User: The target is bacterial phosphoheptose isomerase: MQIVIDLDGTICREMRQFSRPLAEPIPGAVETVNELYDRGDTIIIYSARTWAEYEVTVDWLRRHGVKYHQLMLGKPVGDLWIDDRSVNPRDMGWDGIRKQLIDTKQ

The starting minibinder is: GLRVKTLNEAIIKIARAIDAEEADPASGMTDDQAGDLLIVYVDVFAQAQRDGIAVEKVSRAELRRRIRALPGDKYERFFDRLYAALSQ

Predicted complex (target, then binder):
């Protein structure tokens, strides 16, 4: 499956731009993303960070061992996303996402 | 000299230094300036590496020269304090 995943507030804690290198991963996020990757899903990280933040972003992903196929920067900054193919980690948590996508035999 | 061996170490140290500077009311650093400074300093070290200069061997004079070559003068204003943090 091809899975598009946000970065700030989804995989790592939301931080002010200048503090992003110091962001902690959200519990369960890296492990779950990597399990999806390891089972053969295509992982695209799609972030509202600008392309000027490329080095900082790649460095963070590498330090925390995040597996991905593509990093796409420059996603529009939006207050709300309306989409028929989405899950919200704030509603389900990474435990819920894992349950829905991994543990329910996919 | 610098007390960082890798680009990763430089990124972490400069982020901590900028956090501290932004939190200091006397610094006058805005959130926008702080964000720009992180990107600018990281890019300068990344470019130095592409030029064949190990991060730990970037001299104070070389780093200042690269910062001063950037458009606008807002980046040099904080140089002395940020360099001090990188050299601890």
């Amino acid at each position: 499956m091809q899975i598009v995943i946000d970065l700030d507030g989804t995989i790592c804690r939301e931080m002010r731009q200048f503090s992003r290198p110091l962001a902690e991963p959200i519990p369960g996020a890296v492990e779950t993303v990597n399990e999806l990757y390891d089972r053969g899903d295509t992982i695209i990280i799609y972030s509202a960070r600008t392309w000027a933040e490329y080095e900082v972003t790649v460095d963070w992903l590498r330090r925390h061992g995040v597996k991905y196929h593509q990093l796409m920067l420059g996603k529009p900054v939006g207050d709300l996303w309306i989409d028929d193919r989405s899950v919200n980690p704030r509603d389900m948590g990474w435990d819920g996402i894992r349950k829905q996508l991994i543990d329910t035999k996919q | 000299g610098l007390r960082v061996k890798t680009l990763n170490e430089a990124i972490i140290k400069i982020a901590r230094a900028i956090d501290a500077e932004e939190a200091d009311p006397a610094s006058g650093m805005t959130d926008d300036q702080a964000g720009d400074l992180l990107i600018v300093y990281v890019d300068v070290f990344a470019q130095a590496q592409r030029d064949g200069i190990a991060v730990e061997k970037v001299s104070r004079a070389e780093l200042r020269r690269r910062i001063r070559a950037l458009p606008g003068d807002k980046y040099e204003r904080f140089f002395d304090r940020l360099y001090a943090a990188l050299s601890q």

Model: All structures and outcomes here are computed, not measured by experiment.

User: For the first round, rank V42→N against the starting design: which binds more strongly?

Model: The starting design is predicted to bind far more strongly. V42, on binder helix 2, rests against target E55 and V56, whereas the asparagine variant has no reliable placement. Burying a polar amide there is probably costly.

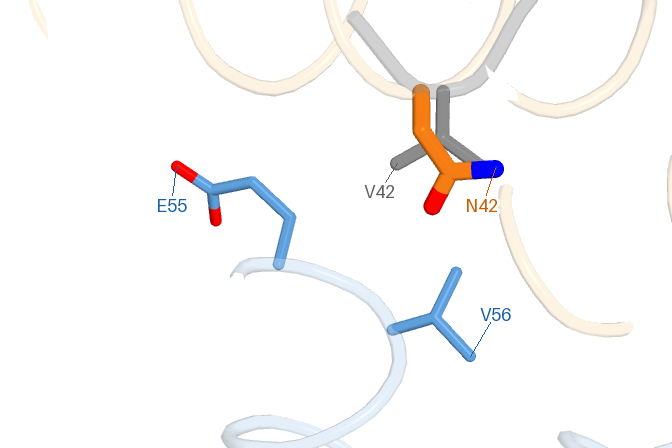
V42→N overlaid on the earlier pose near target E55 and V56, with the old side chain gray, the new one orange and target residues blue. In every panel, a dashed line is a polar contact in that particular model; the text goes by what most predictions agree on, which may be fewer bonds.

User: Should D43→K be considered a downgrade?

Model: No, a predicted upgrade, and it becomes the working design. D43 only grazes target A52 and E55, while lysine lies against A52 and forms a salt bridge with E55. Offering that acid an opposite charge likely explains the gain.

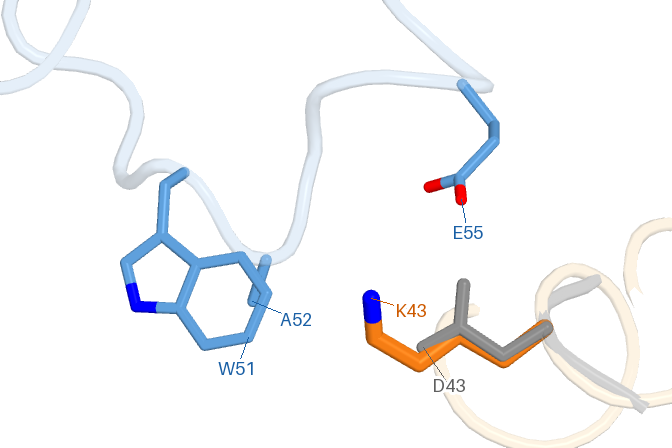
D43→K with target W51, A52 and E55.

User: If the binder carried L38→F, would binding get stronger?

Model: No, it is predicted to weaken greatly. L38 nestles among target F18, P21 and V56, and phenylalanine leaves the binding geometry uncertain. The rigid ring may be too bulky for that space.

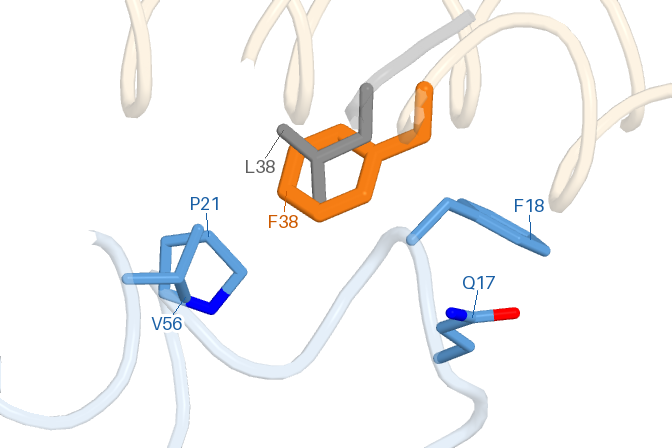
L38→F with target Q17, F18, P21 and V56.

User: What's the likely effect of L38→E?

Model: A large predicted loss in binding, with no dependable model of the complex. Glutamate would put a charge among the nonpolar target side chains that leucine touches, presumably shedding water without compensation.

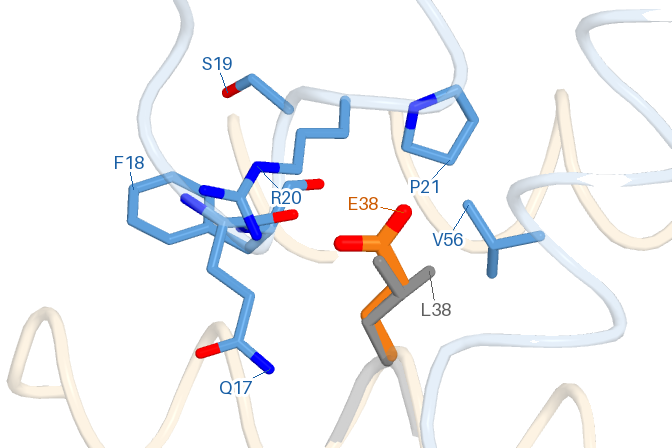
L38→E overlaid on the earlier pose near target F18, P21 and V56.

User: How does I39→L rank against the working design?

Model: They look equivalent in the predictions, so I39 stays. Both side chains meet target A52 and E53, suggesting that either shape fits. The variant loses binder D19's salt bridge to target R16 and binder K43's packing against A52, at no evident net cost.

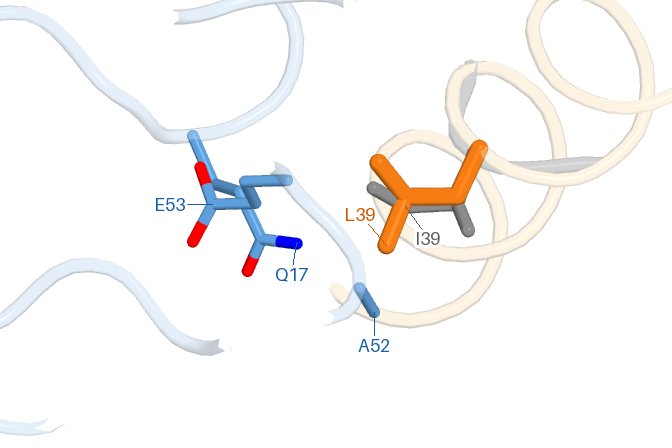
I39→L with target Q17, A52 and E53.

User: Is I18→L a step down?

Model: No, a predicted step up, and it is carried forward. This helix 1 position touches target F18 before and after, and binder D19 loses its salt bridge to target R16, so the contacts don't explain the gain.

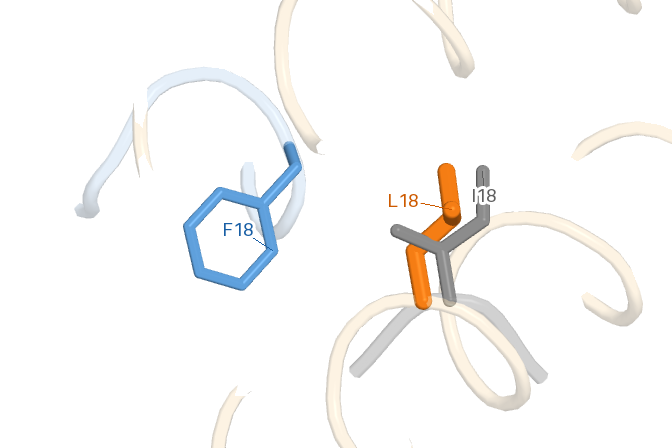
I18→L with target F18.

User: Would L38→K strengthen binding?

Model: No, predicted binding falls sharply. Leucine's fit against target F18, P21 and V56 gives way to an uncertain pose. With both charges faring badly, this patch appears to need a nonpolar partner.

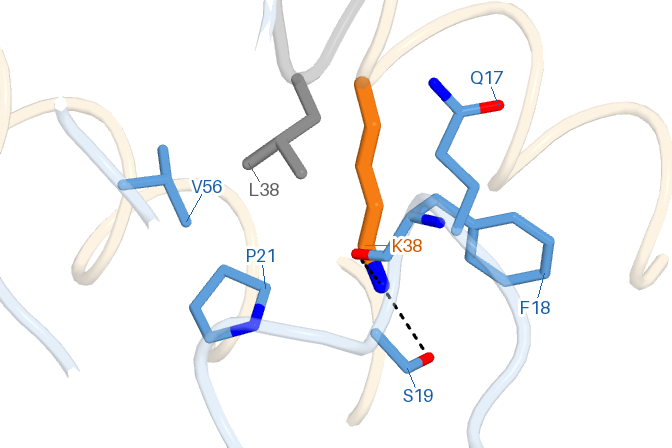
L38→K with target F18, P21 and V56.

User: What should I expect from N8→L/R50→K?

Model: A large loss in predicted binding. In the working design, N8 touches target D59 and R63 and hydrogen-bonds to R63, while binder R50 just brushes target E55. The variant cannot be placed reliably. Leucine's inability to make that hydrogen bond may matter, but the effects of the two replacements cannot be separated.

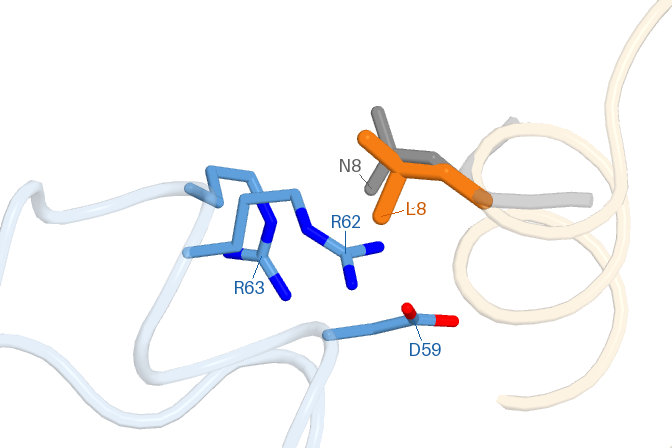
N8→L with target D59, R62 and R63.

User: Which binds more strongly, A34→I or the working design?

Model: The working design, by a wide predicted margin. Alanine and isoleucine both touch target F18, so the contacts leave this unexplained. Isoleucine branches right beside the backbone, which may be awkward at this spot on helix 2.

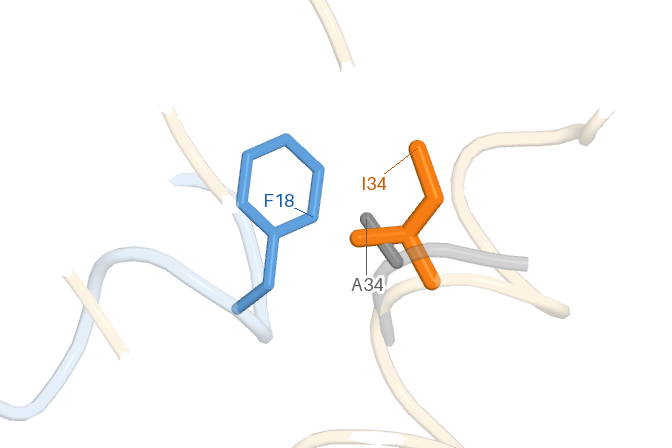
A34→I with target F18.

User: Does A15→F count as a downgrade?

Model: Yes, the predicted drop is severe. A15, on helix 1, tucks against target P21 and L22, and no convincing complex emerges with phenylalanine. A large ring probably prevents the helix from approaching so closely.

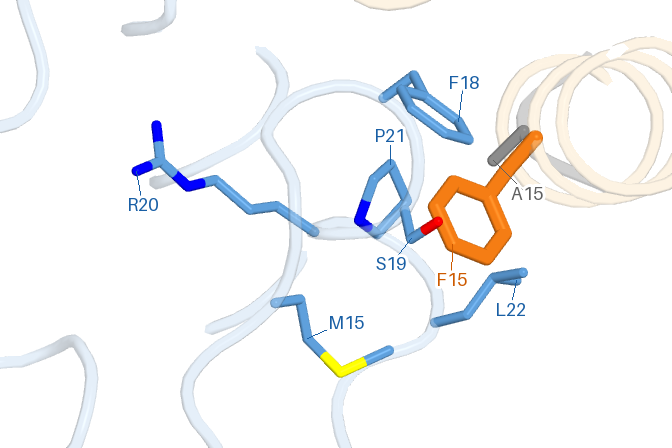
A15→F overlaid on the earlier pose near target F18, P21 and L22.

User: With A46→E, would the binder hold more tightly?

Model: No, it is expected to bind much more weakly. A46, on helix 2, sits against target E55. Glutamate brings a second negative charge close to that acid, and the two likely repel.

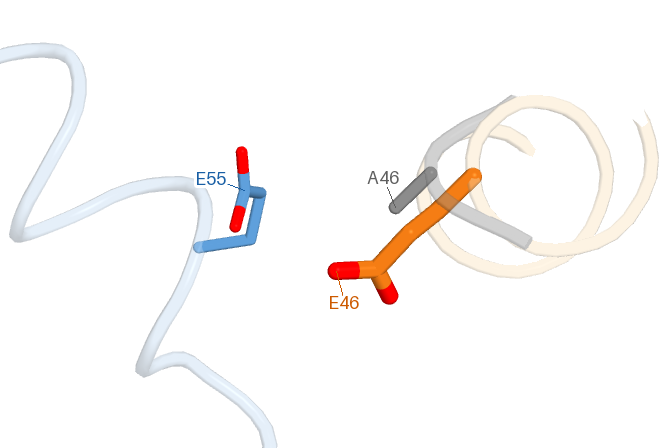
A46→E with target E55.

User: What is D31→P likely to do?

Model: No real change is predicted, and D31 stays. The aspartate, on helix 2, forms a salt bridge with target R16 and touches target F18, while proline scarcely reaches either. Binder K43 gains packing against target E55, which may compensate, or the bridge may simply contribute little.

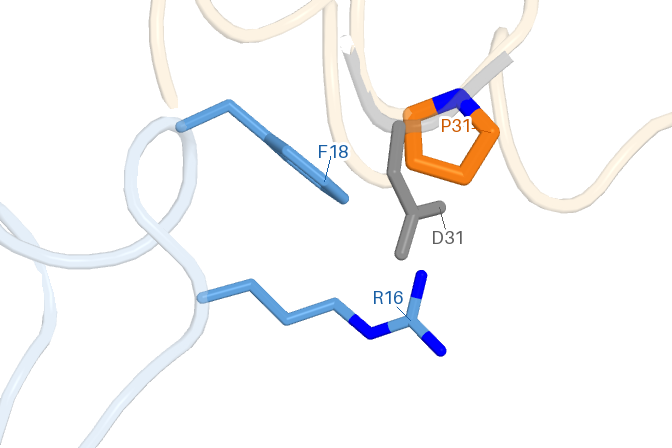
D31→P with target R16 and F18.

User: Rank N8→H/L18→V against the working design.

Model: Their predicted binding is about equal, so neither replacement is kept. Histidine retains asparagine's contacts with target D59 and R63 and adds a hydrogen bond to D59. Valine still meets target F18, but binder L38 loses contact with target V56. The replacements could each be neutral or could offset one another.

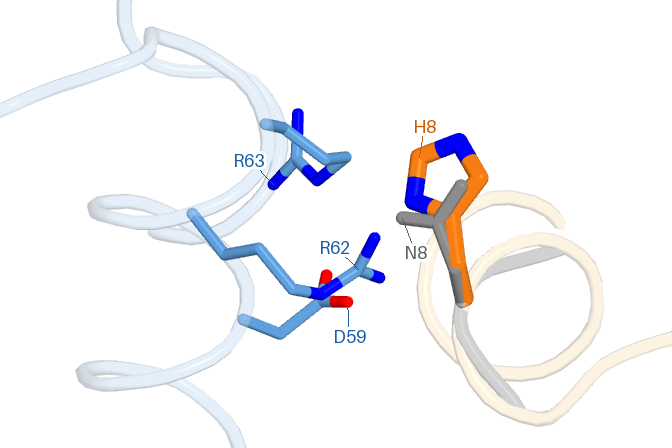
N8→H with target D59, R62 and R63.

User: Would A34→L be a downgrade?

Model: No, a predicted upgrade, and it joins the working design. Like alanine, leucine touches target F18. It branches farther from the backbone than isoleucine, so it may reach the ring while sitting more comfortably in the helix.

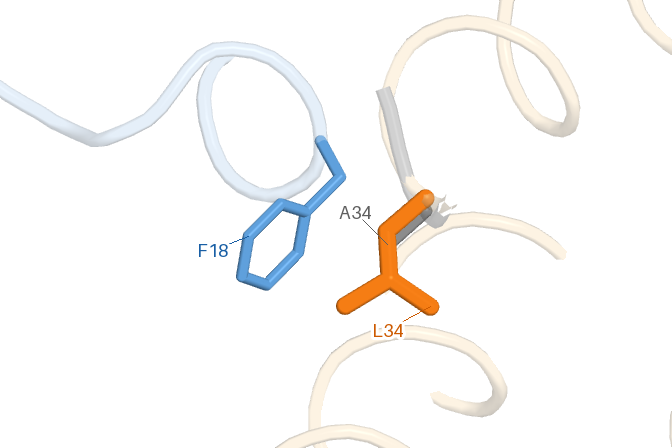
A34→L with target F18.

User: If the binder carried N8→S/D19→E, would binding improve?

Model: Yes, it is predicted to get stronger, and both replacements are kept. Serine trades asparagine's contacts with target R63 for hydrogen bonds to target D59 and R62. Farther along helix 1, glutamate preserves aspartate's hydrogen bond to target S19, and its longer chain lies against target F18, S19 and L22. Binder K43 also gains packing against target E55. This round cannot assign the credit to either replacement alone.

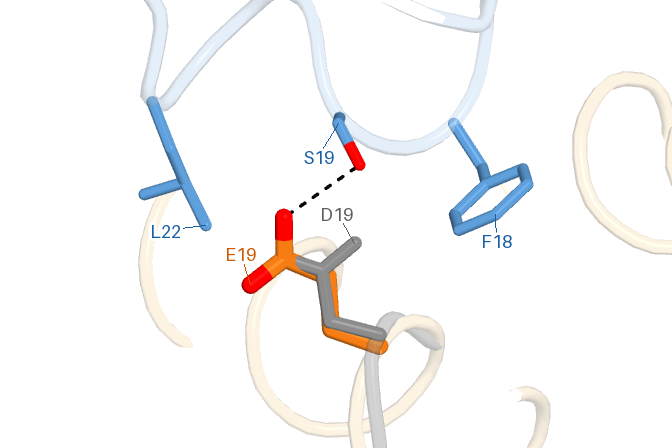
D19→E with target F18, S19 and L22.

User: What's the likely effect of L34→A now?

Model: Essentially no predicted change, so L34 stays. Alanine still touches target F18, though binder E22 loses packing against target R16, and target E55 loses its packing with binder K43 and its salt bridge with binder R50. Leucine's earlier advantage may depend on the surrounding sequence, but the contacts don't show why.

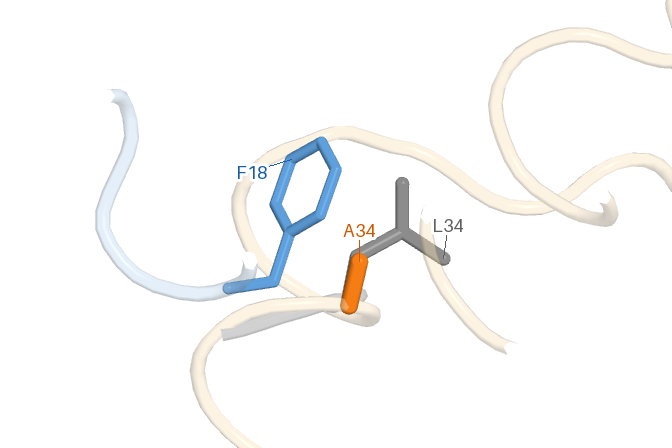
L34→A with target F18.

User: Which is stronger, A15→V/K43→W or the working design?

Model: The working design is predicted to bind more strongly. Valine keeps alanine's contacts with target P21 and L22, but tryptophan finds no stable partner. It gives up lysine's packing, its salt bridge to target E55 and its hydrogen bond to the backbone of target A52. Binder I12 also loses target R63, and binder E19 loses its contact with target F18 and its hydrogen bond to target S19. Either replacement, or both, could be responsible.

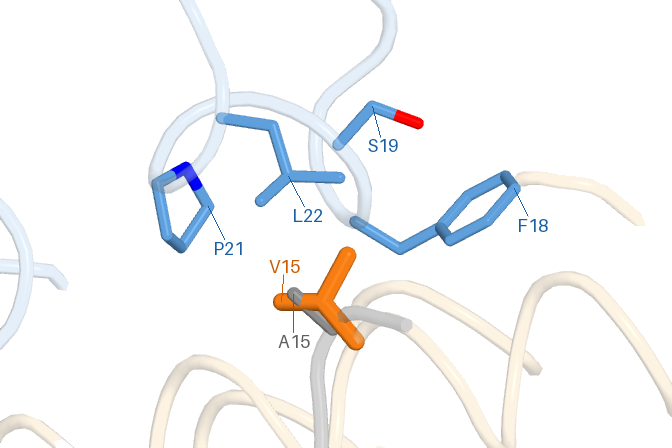
A15→V with target F18, S19, P21 and L22.

User: Where does that leave the design?

Model: The best overall carries N8→S/I18→L/D19→E/A34→L/D43→K. It has a confidently modelled interface and is predicted to bind far more strongly than the start.

Its sequence is: GLRVKTLSEAIIKIARALEAEEADPASGMTDDQLGDLLIVYVKVFAQAQRDGIAVEKVSRAELRRRIRALPGDKYERFFDRLYAALSQ

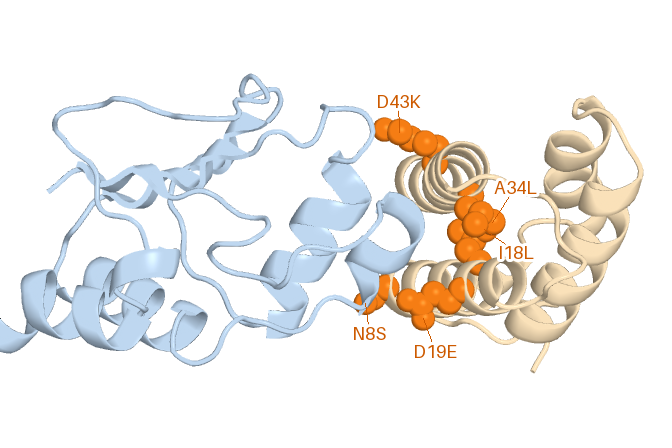
The whole final complex, with the target pale blue, the binder pale orange and side chains that differ from the start as orange spheres.

User: What does this target want from a binder?

Model: The predictions favor two helices presenting a closely fitted nonpolar surface to target F18, P21, L22 and V56. On the binder, that means a small alanine at 15, leucine at 38 and valine at 42, supported by I11 and I12. Leucines at 18 and 34 flank the target's F18 ring, although alanine at 34 does about as well in the final sequence.

Around that core, they favor complementary polar groups: binder K43 and R50 toward target E55, binder E22 toward target R16, and binder S8 and E19, tested only as a pair, hydrogen-bonding to target D59, R62 and S19. Binder position 31 tolerates proline, and 39 tolerates leucine.

They disfavor phenylalanine at binder positions 15 and 38, either charge at 38, asparagine at 42, isoleucine at 34, and acids at 43 or 46 facing target E55.